Mutating a nanobody against a 3D domain-containing protein

The nanobody covers a surface made mostly of loops on a 3D domain-containing protein from Chloroflexota. The patch mixes glycines and threonines with a few hydrophobic and charged side chains. All structures and binding outcomes here are computed, not measured.

Target sequence: MQDPVNEVLSYGTRLVYRTVDTPDGPREYWRKLRMYATSYHPAALGGDDVTATGARLTKGIVAINPRIVPYGTVLYVEGYGEGLAADTGGPRSTPYWIDLGYDDDNYRRWSRYVDVYLLAPPPENIPLLLP

Starting nanobody: QVQLVESGGGLVQAGGSLRLSCAASGFTLSNYNVRWYRQAPGKEREWVAAIIHGVGKTYYADSVKGRFTISRDNAKNTVYLQMNSLKPEDTAVYYCNVVEYGSYGRRDNYWGQGTQVTVSA

Modelled complex:
């Protein structure tokens, strides 16, 4: 978790939704993370473009560290757009990494930290933590 | 040495069932995403099902949803594919696959030798 909570607890854990402005209007999110973003596309993978969850790699598919971002999460990254957490990859120098999926003909290189907004509703069976 | 061995294939009538096994050595399968693929004669290899490391959420190709079930037995280090309501279109060699993710975007695929499933009309 990137954003420590200083709230005095009297109720236990719950999700707190906030709003981010996007080109398609405001969207609610339940978690905001600062993550190191890279990008990938099918030609870079040789042969098999089937993601960890069986989705085909296209723009709108992202790879994540499943210990940090659950599979099935819909998320937003400014400059990329909406992504579905449907893939994974090997370890990085930080556990807070994201790999932004592309098609071969629209690939853009990413190599920087970005804000990642985990959009509502959250995927099923996530642990609940205070914001 | 990493090894995946599929078994359980055979000849079966349409509407029948088979259970395929993928036994692993050199891997603890519960730490990896495990996938089943199949390849029919004259066609490219196609993805069929996956079971995700950890809690073991499962995913299926549309052509097999509701008929096939992937599962894992951690004590036996084995992944299964239960295939019910088999159709002639399911005839193929079935392969077990594990992907090992490495640094710098490396992906290493490990495959078994496959097991033949033949579904007669």
């Amino acid at each position: 978790m990137q954003d420590p909570v200083n709230e005095v607890l009297s109720y236990g854990t719950r999700l707190v939704y906030r709003t981010v402005d996007t080109p398609d209007g405001p969207r609610e999110y339940w978690r905001k993370l600062r993550m190191y973003a890279t990008s990938y596309h099918p030609a870079a993978l040789g042969g098999d473009d089937v993601t960890a969850t069986g989705a085909r790699l296209t723009k709108g598919i992202v790879a994540i560290n499943p210990r940090i971002v659950p599979y099935g999460t819909v998320l937003y990254v400014e400059g990329y757009g909406e992504g579905l957490a449907a893939d994974t990859g090997g370890p990085r120098s930080t556990p807070y990494w994201i790999d932004l999926g592309y098609d071969d003909d629209n690939y853009r290189r990413w190599s920087r930290y970005v804000d990642v907004y985990l959009l509502a509703p959250p995927p099923e069976n996530i642990p609940l933590l205070l914001p | 040495q990493v090894q995946l061995v599929e078994s359980g294939g055979g000849l079966v009538q349409a509407g029948g069932s088979l259970r395929l096994s993928c036994a692993a050595s050199g891997f603890t399968l519960s730490n990896y995403n495990v996938r089943w693929y199949r390849q029919a004669p004259g066609k490219e290899r196609e993805w069929v099902a996956a079971i995700i490391h950890g809690v073991g959420k499962t995913y299926y190709a549309d052509s097999v949803k509701g008929r096939f079930t992937i599962s894992r037995d951690n004590a036996k280090n084995t992944v299964y594919l239960q295939m019910n309501s088999l159709k002639p279109e399911d005839t193929a060699v079935y392969y077990c696959n594990v992907v090992e993710y490495g640094s710098y975007g490396r992906r290493d695929n490990y495959w078994g030798q496959g097991t033949q499933v033949t579904v007669s009309a």

Residues are numbered sequentially along each chain, not by an antibody scheme. Every mutation is in the binder, and each trial is compared with the current lead, initially the starting nanobody.

What does I52L+G102A+S103F+R107K do? In CDR2, I52 rests against target Y71. In CDR3, G102 and S103 graze target G90 and P91, while R107 lies against target L45, forms a salt bridge with D87 and hydrogen-bonds to the T88 backbone. Predicted binding is much weaker, and no reliable pose emerges. Lysine keeps the charge but may not reproduce arginine's spread of hydrogen bonds, though any of the four mutations could be responsible.

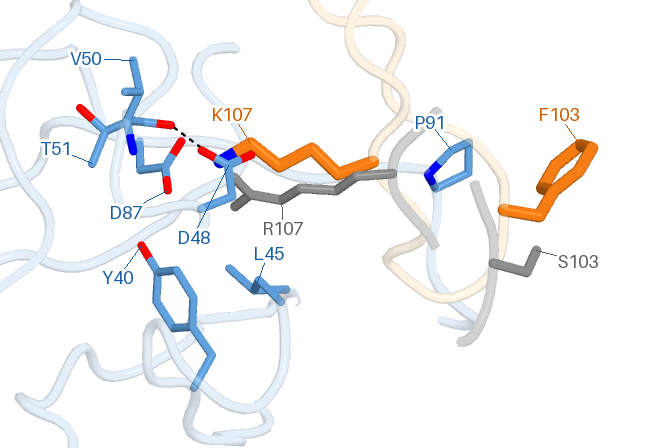
R107K and S103F near target L45, D87 and P91, with old side chains gray, new ones orange and target residues blue. Each close-up shows one of several predicted models, with close polar atoms joined by dashes; the text goes by what most predictions agree on, which may be fewer bonds.

How does A50L+Y101H+R107S+N109D fare? Binder A50 in CDR2 and N109 in CDR3 lightly touch target A52 and D48, respectively. Y101, also in CDR3, lies on target T88 and G89, and R107 pairs with target D87. The calculation strongly disfavors the set and cannot place it with confidence. Shrinking the ring and removing the positive charge are plausible costs, but neither is isolated.

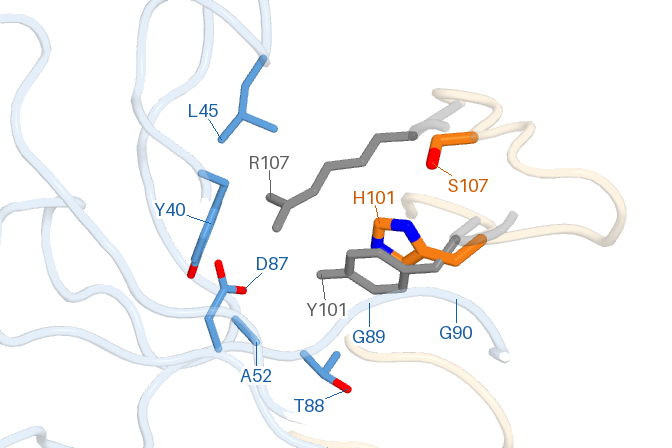
Y101H and R107S, overlaid on the lead's pose near target L45, D87, T88 and G89.

What about R35S+I52L+Y101N+R107N? R35 in CDR1 hydrogen-bonds to the backbone of target V50, and the other three meet target Y71, L45 and the stretch from D87 to G89. The variant ranks far lower, with no dependable pose. Short polar side chains probably cannot reach as far as the two arginines and the tyrosine.

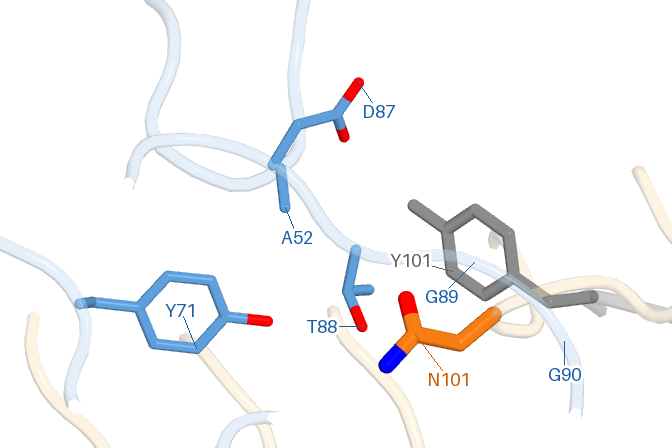
Y101N, overlaid on the lead's pose near target T88 and G89.

What happens with G102D alone, where the glycine only brushes target G90? It is predicted to be highly deleterious, and its placement is uncertain. So slight a contact does not explain the result, although a carboxylate at this spot might lose water without finding a partner.

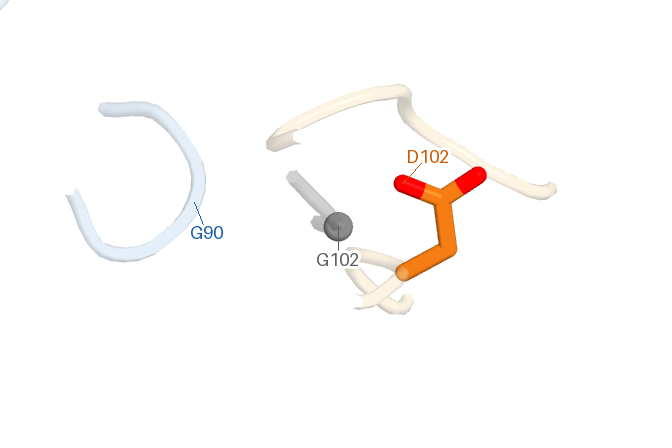
G102D, overlaid on the lead's pose beside target G90.

How does I52L behave alone, at the contact with target Y71? Predicted binding is much stronger, and this variant becomes the current lead. L52 keeps the contact with Y71 and also nestles against target A52. Leucine branches one carbon farther from the backbone than isoleucine, which may fit this small hydrophobic patch better. The earlier sets containing I52L therefore probably suffer from their other mutations.

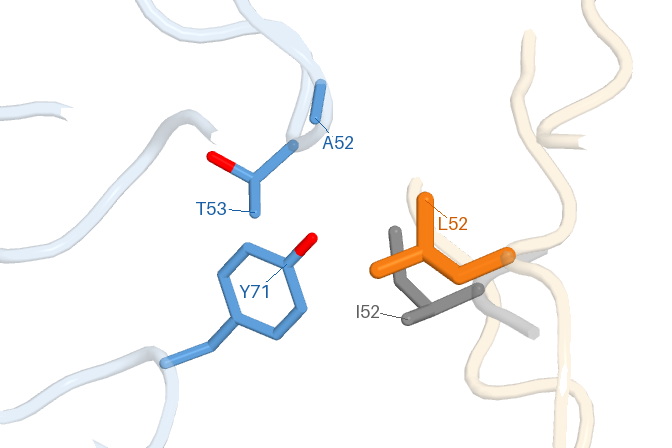
I52L with target A52, T53 and Y71.

What follows from N109L, where the asparagine just reaches target D48? The design ranks far below the current lead. Leucine does settle against D48, but its side chain cannot hydrogen-bond to a carboxylate. Covering a charge with a nonpolar group probably costs more than the closer contact returns.

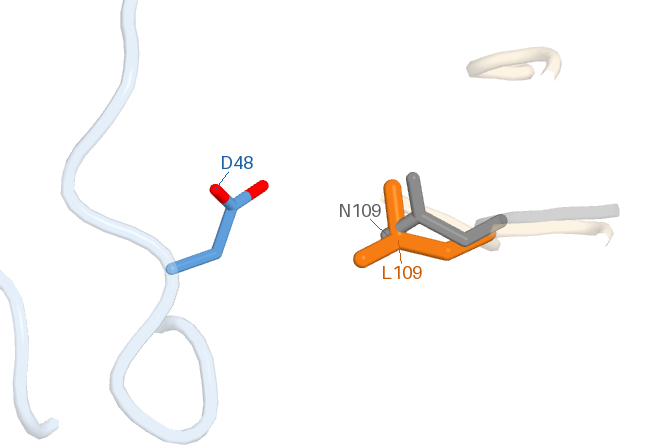
N109L beside target D48.

What does G105S do to a CDR3 glycine whose backbone hydrogen-bonds to target D99? The calculation strongly disfavors it, leaving no trustworthy pose. With these neighboring residues, the loop may rely on a backbone shape that glycine adopts more easily than serine.

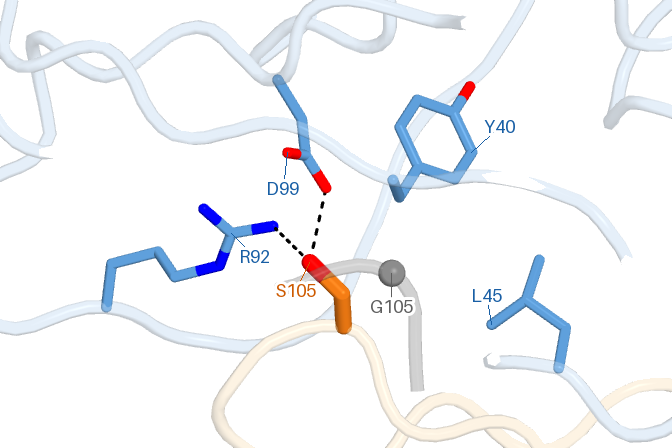
G105S with target Y40, L45, R92 and D99.

How does Y101M+R106N compare? Y101 covers target T88 and G89, while R106 in CDR3 only skims target L45. Predicted binding is far weaker, and the binder has no settled position. Trading a flat ring for a flexible chain could be costly, though this trial cannot separate that from the effect of R106N.

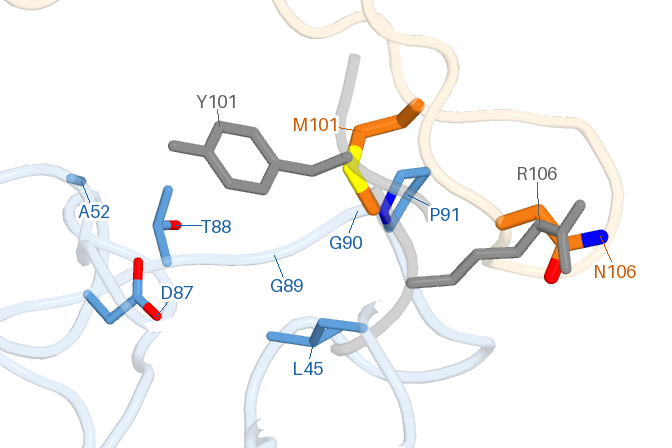
Y101M+R106N, overlaid on the lead's pose near target L45, T88 and G89.

What if a run of CDR3 changes through Y101F+G102P+S103T+Y104H? In the current lead, Y101 lies on target T88 and G89, G102 and S103 graze the target stretch from G90 to R92, and Y104 leans on target T38. This ranks much lower, and its contacts cannot be read reliably. Phenylalanine keeps the ring, so the missing hydroxyl or a loop stiffened by proline could matter, but the effects cannot be separated.

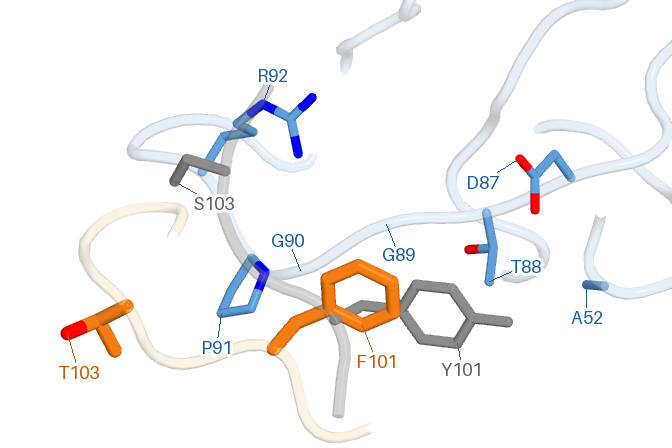
Y101F and S103T, overlaid on the lead's pose near target T88, G89, P91 and R92.

What is the effect of Y59S, where the CDR2 tyrosine rests on target T53? The mutation is predicted to be very deleterious, and no convincing pose results. Serine is probably too small to cover the threonine as the ring does.

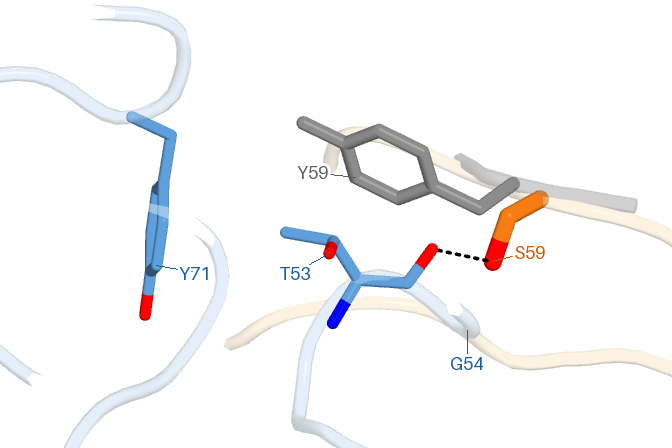
Y59S with target T53, G54 and Y71.

And Y59W, which brings a larger ring to the same contact with target T53? It ranks far lower and is not placed reliably. Aromatic character alone seems insufficient, and the two replacements suggest that the site suits tyrosine's size, or perhaps the position of its hydroxyl.

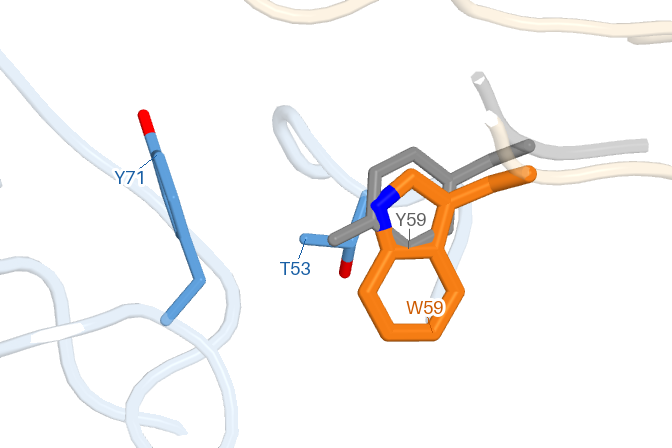
Y59W with target T53 and Y71.

What comes of G102T+R106G+R107M+N109Q? G102, R106 and N109 make only glancing contacts. R107, in the current lead, lies against target L45, forms salt bridges with D48 and D87 and hydrogen-bonds to the V50 backbone. Predicted binding is much weaker, with the pose unresolved. Methionine could mimic arginine's hydrocarbon stem but not its charged tip, a likely though unisolated cause.

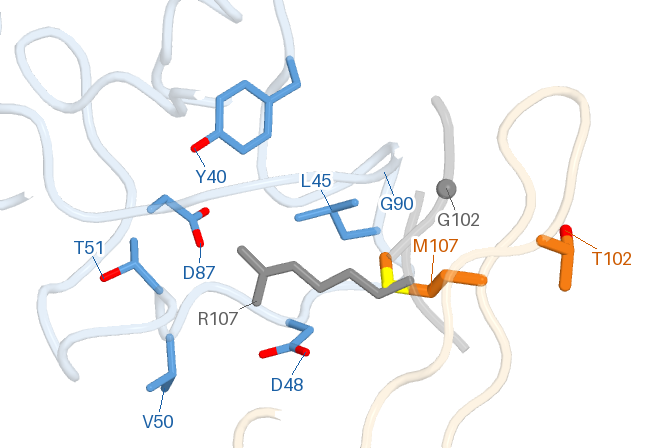
R107M and G102T, overlaid on the lead's pose near target L45, D48, D87 and G90.

How does Y101N fare by itself, replacing the ring over target T88 and G89? It is heavily disfavored by the calculation, which finds no dependable arrangement. A target glycine leaves its backbone open to a flat ring, and asparagine probably covers too little of that surface.

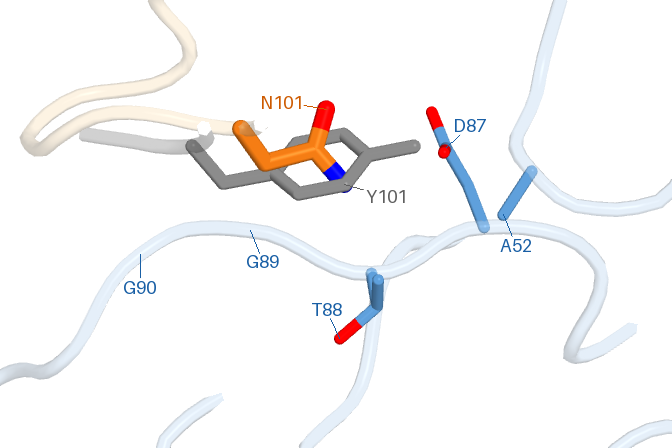
Y101N with target D87, T88 and G89.

What does G105P do at the glycine that hydrogen-bonds through its backbone to target D99? Predicted binding is far weaker, and the pose is uncertain. Proline has no backbone NH to donate and restricts the shape of the chain, so it probably both removes that bond and distorts the loop.

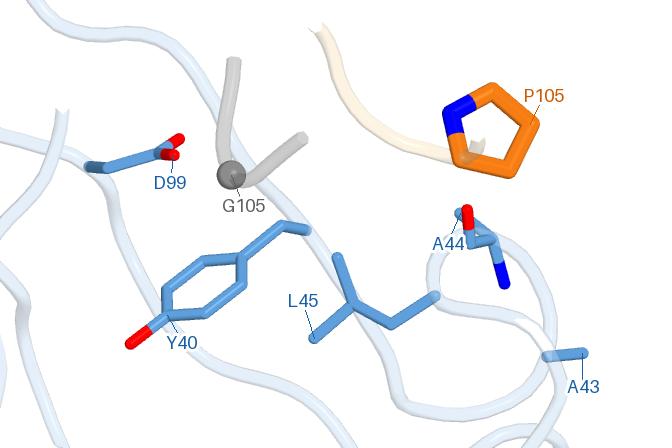
G105P, overlaid on the lead's pose near target Y40, L45 and D99.

What about Y101R, a long, positive side chain in place of the ring on target T88 and G89? The variant ranks far below the current lead and lacks a clear pose. Although target D87 is nearby, length and complementary charge apparently do not substitute for the tyrosine ring.

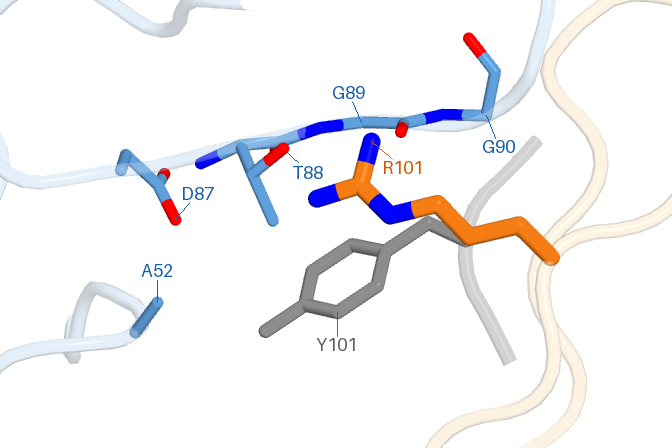
Y101R, overlaid on the lead's pose near target D87, T88 and G89.

How does G102L+S103E compare? G102 brushes target G90 and R92, and S103 brushes target P91 and R92. The pair is predicted to be beneficial and joins I52L in the current lead. L102 and E103 still only graze target G90 and P91, respectively, while binder R107 shifts its hydrogen bond from the backbone of target V50 to that of T88. These light contacts do not explain the gain, which may come from a small rearrangement of the loop and cannot be assigned to either mutation.

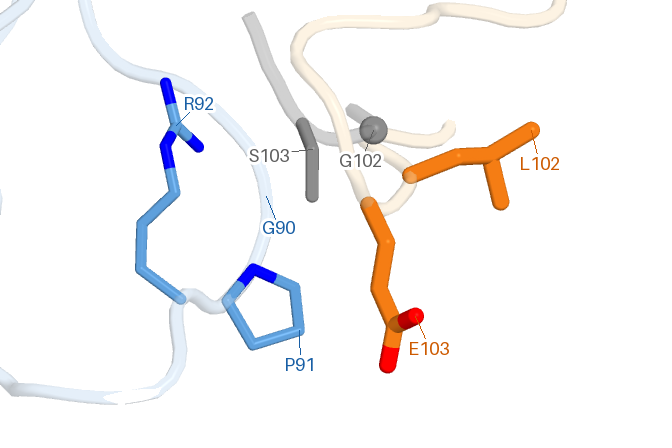
G102L+S103E with target G90, P91 and R92.

What results from N33P+Y101R+G105A+R107Y? N33 in CDR1 lightly touches target A52, Y71 and T88, and G105 now skims target L45. Y101 covers target T88 and G89, while R107 engages target L45, D87 and T88. The calculation strongly disfavors the combination and gives no reliable placement. Y101R already ranks far lower alone, and tyrosine at 107 cannot keep the salt bridge, so several costs may add up.

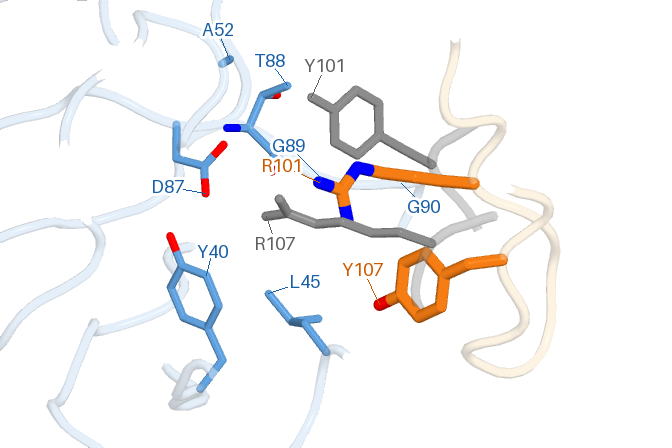
Y101R and R107Y, overlaid on the lead's pose near target L45, D87, T88 and G89.

What does N33D+Y104G+G105S+D108R do? N33 grazes target A52, Y71 and T88, G105 just reaches target L45, and neither Y104 nor D108 in CDR3 holds a consistent contact in the current lead. The variant ranks higher, and all four mutations are kept. The backbone of G104 hydrogen-bonds to the backbones of target G90 and P91, and also to R92. S105 hydrogen-bonds to target D99, and L102 gains a backbone-to-backbone bond with target G90. D33 only skims target A52 and T88, and R108 finds no lasting partner. Glycine at 104 may let the loop bend close against the target, which could explain why G105S is accepted here but disfavored alone, though no mutation in the set can be given the credit.

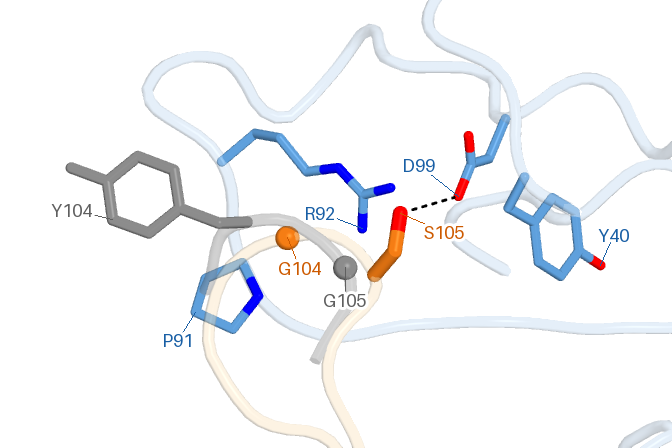
Y104G and G105S with target Y40, P91, R92 and D99.

This last lead is the best design overall. It carries N33D+I52L+G102L+S103E+Y104G+G105S+D108R, has a confidently modelled interface and ranks far higher than the starting nanobody.

Final nanobody: QVQLVESGGGLVQAGGSLRLSCAASGFTLSNYDVRWYRQAPGKEREWVAAILHGVGKTYYADSVKGRFTISRDNAKNTVYLQMNSLKPEDTAVYYCNVVEYLEGSRRRNYWGQGTQVTVSA

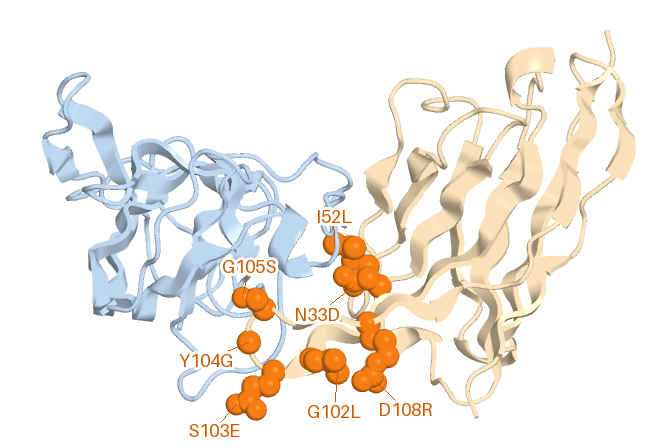
The whole final complex, with the target pale blue, the binder pale orange and side chains that differ from the start as orange spheres.

Around the target's loop from V50 to G54, the predictions favor closely fitted hydrophobic and aromatic side chains. Binder L52 sits on target A52 and Y71 and is the only improvement shown in isolation. Y59 covers target T53, framework W47 spans target V50, T53 and G54, and R35 supplies a hydrogen bond to the target V50 backbone, though W47 is never varied and R35 never alone.

In CDR3, the predictions favor tyrosine at 101 over target T88 and G89, and arginine at 107, whose stem and charged tip suit target L45 and D87. Between them they favor a loop that can pair with the target's exposed backbone, with glycine at 104 alongside a serine at 105 that bonds to target D99. A polar side chain suits 109, where asparagine hydrogen-bonds to target D48 in the final design. They argue against replacing Y101, against serine or tryptophan at 59, aspartate at 102, proline at 105 and leucine at 109, and against introducing serine at 105 on its own. Every set that replaces R107 also ranks far lower, although that position is never tested alone.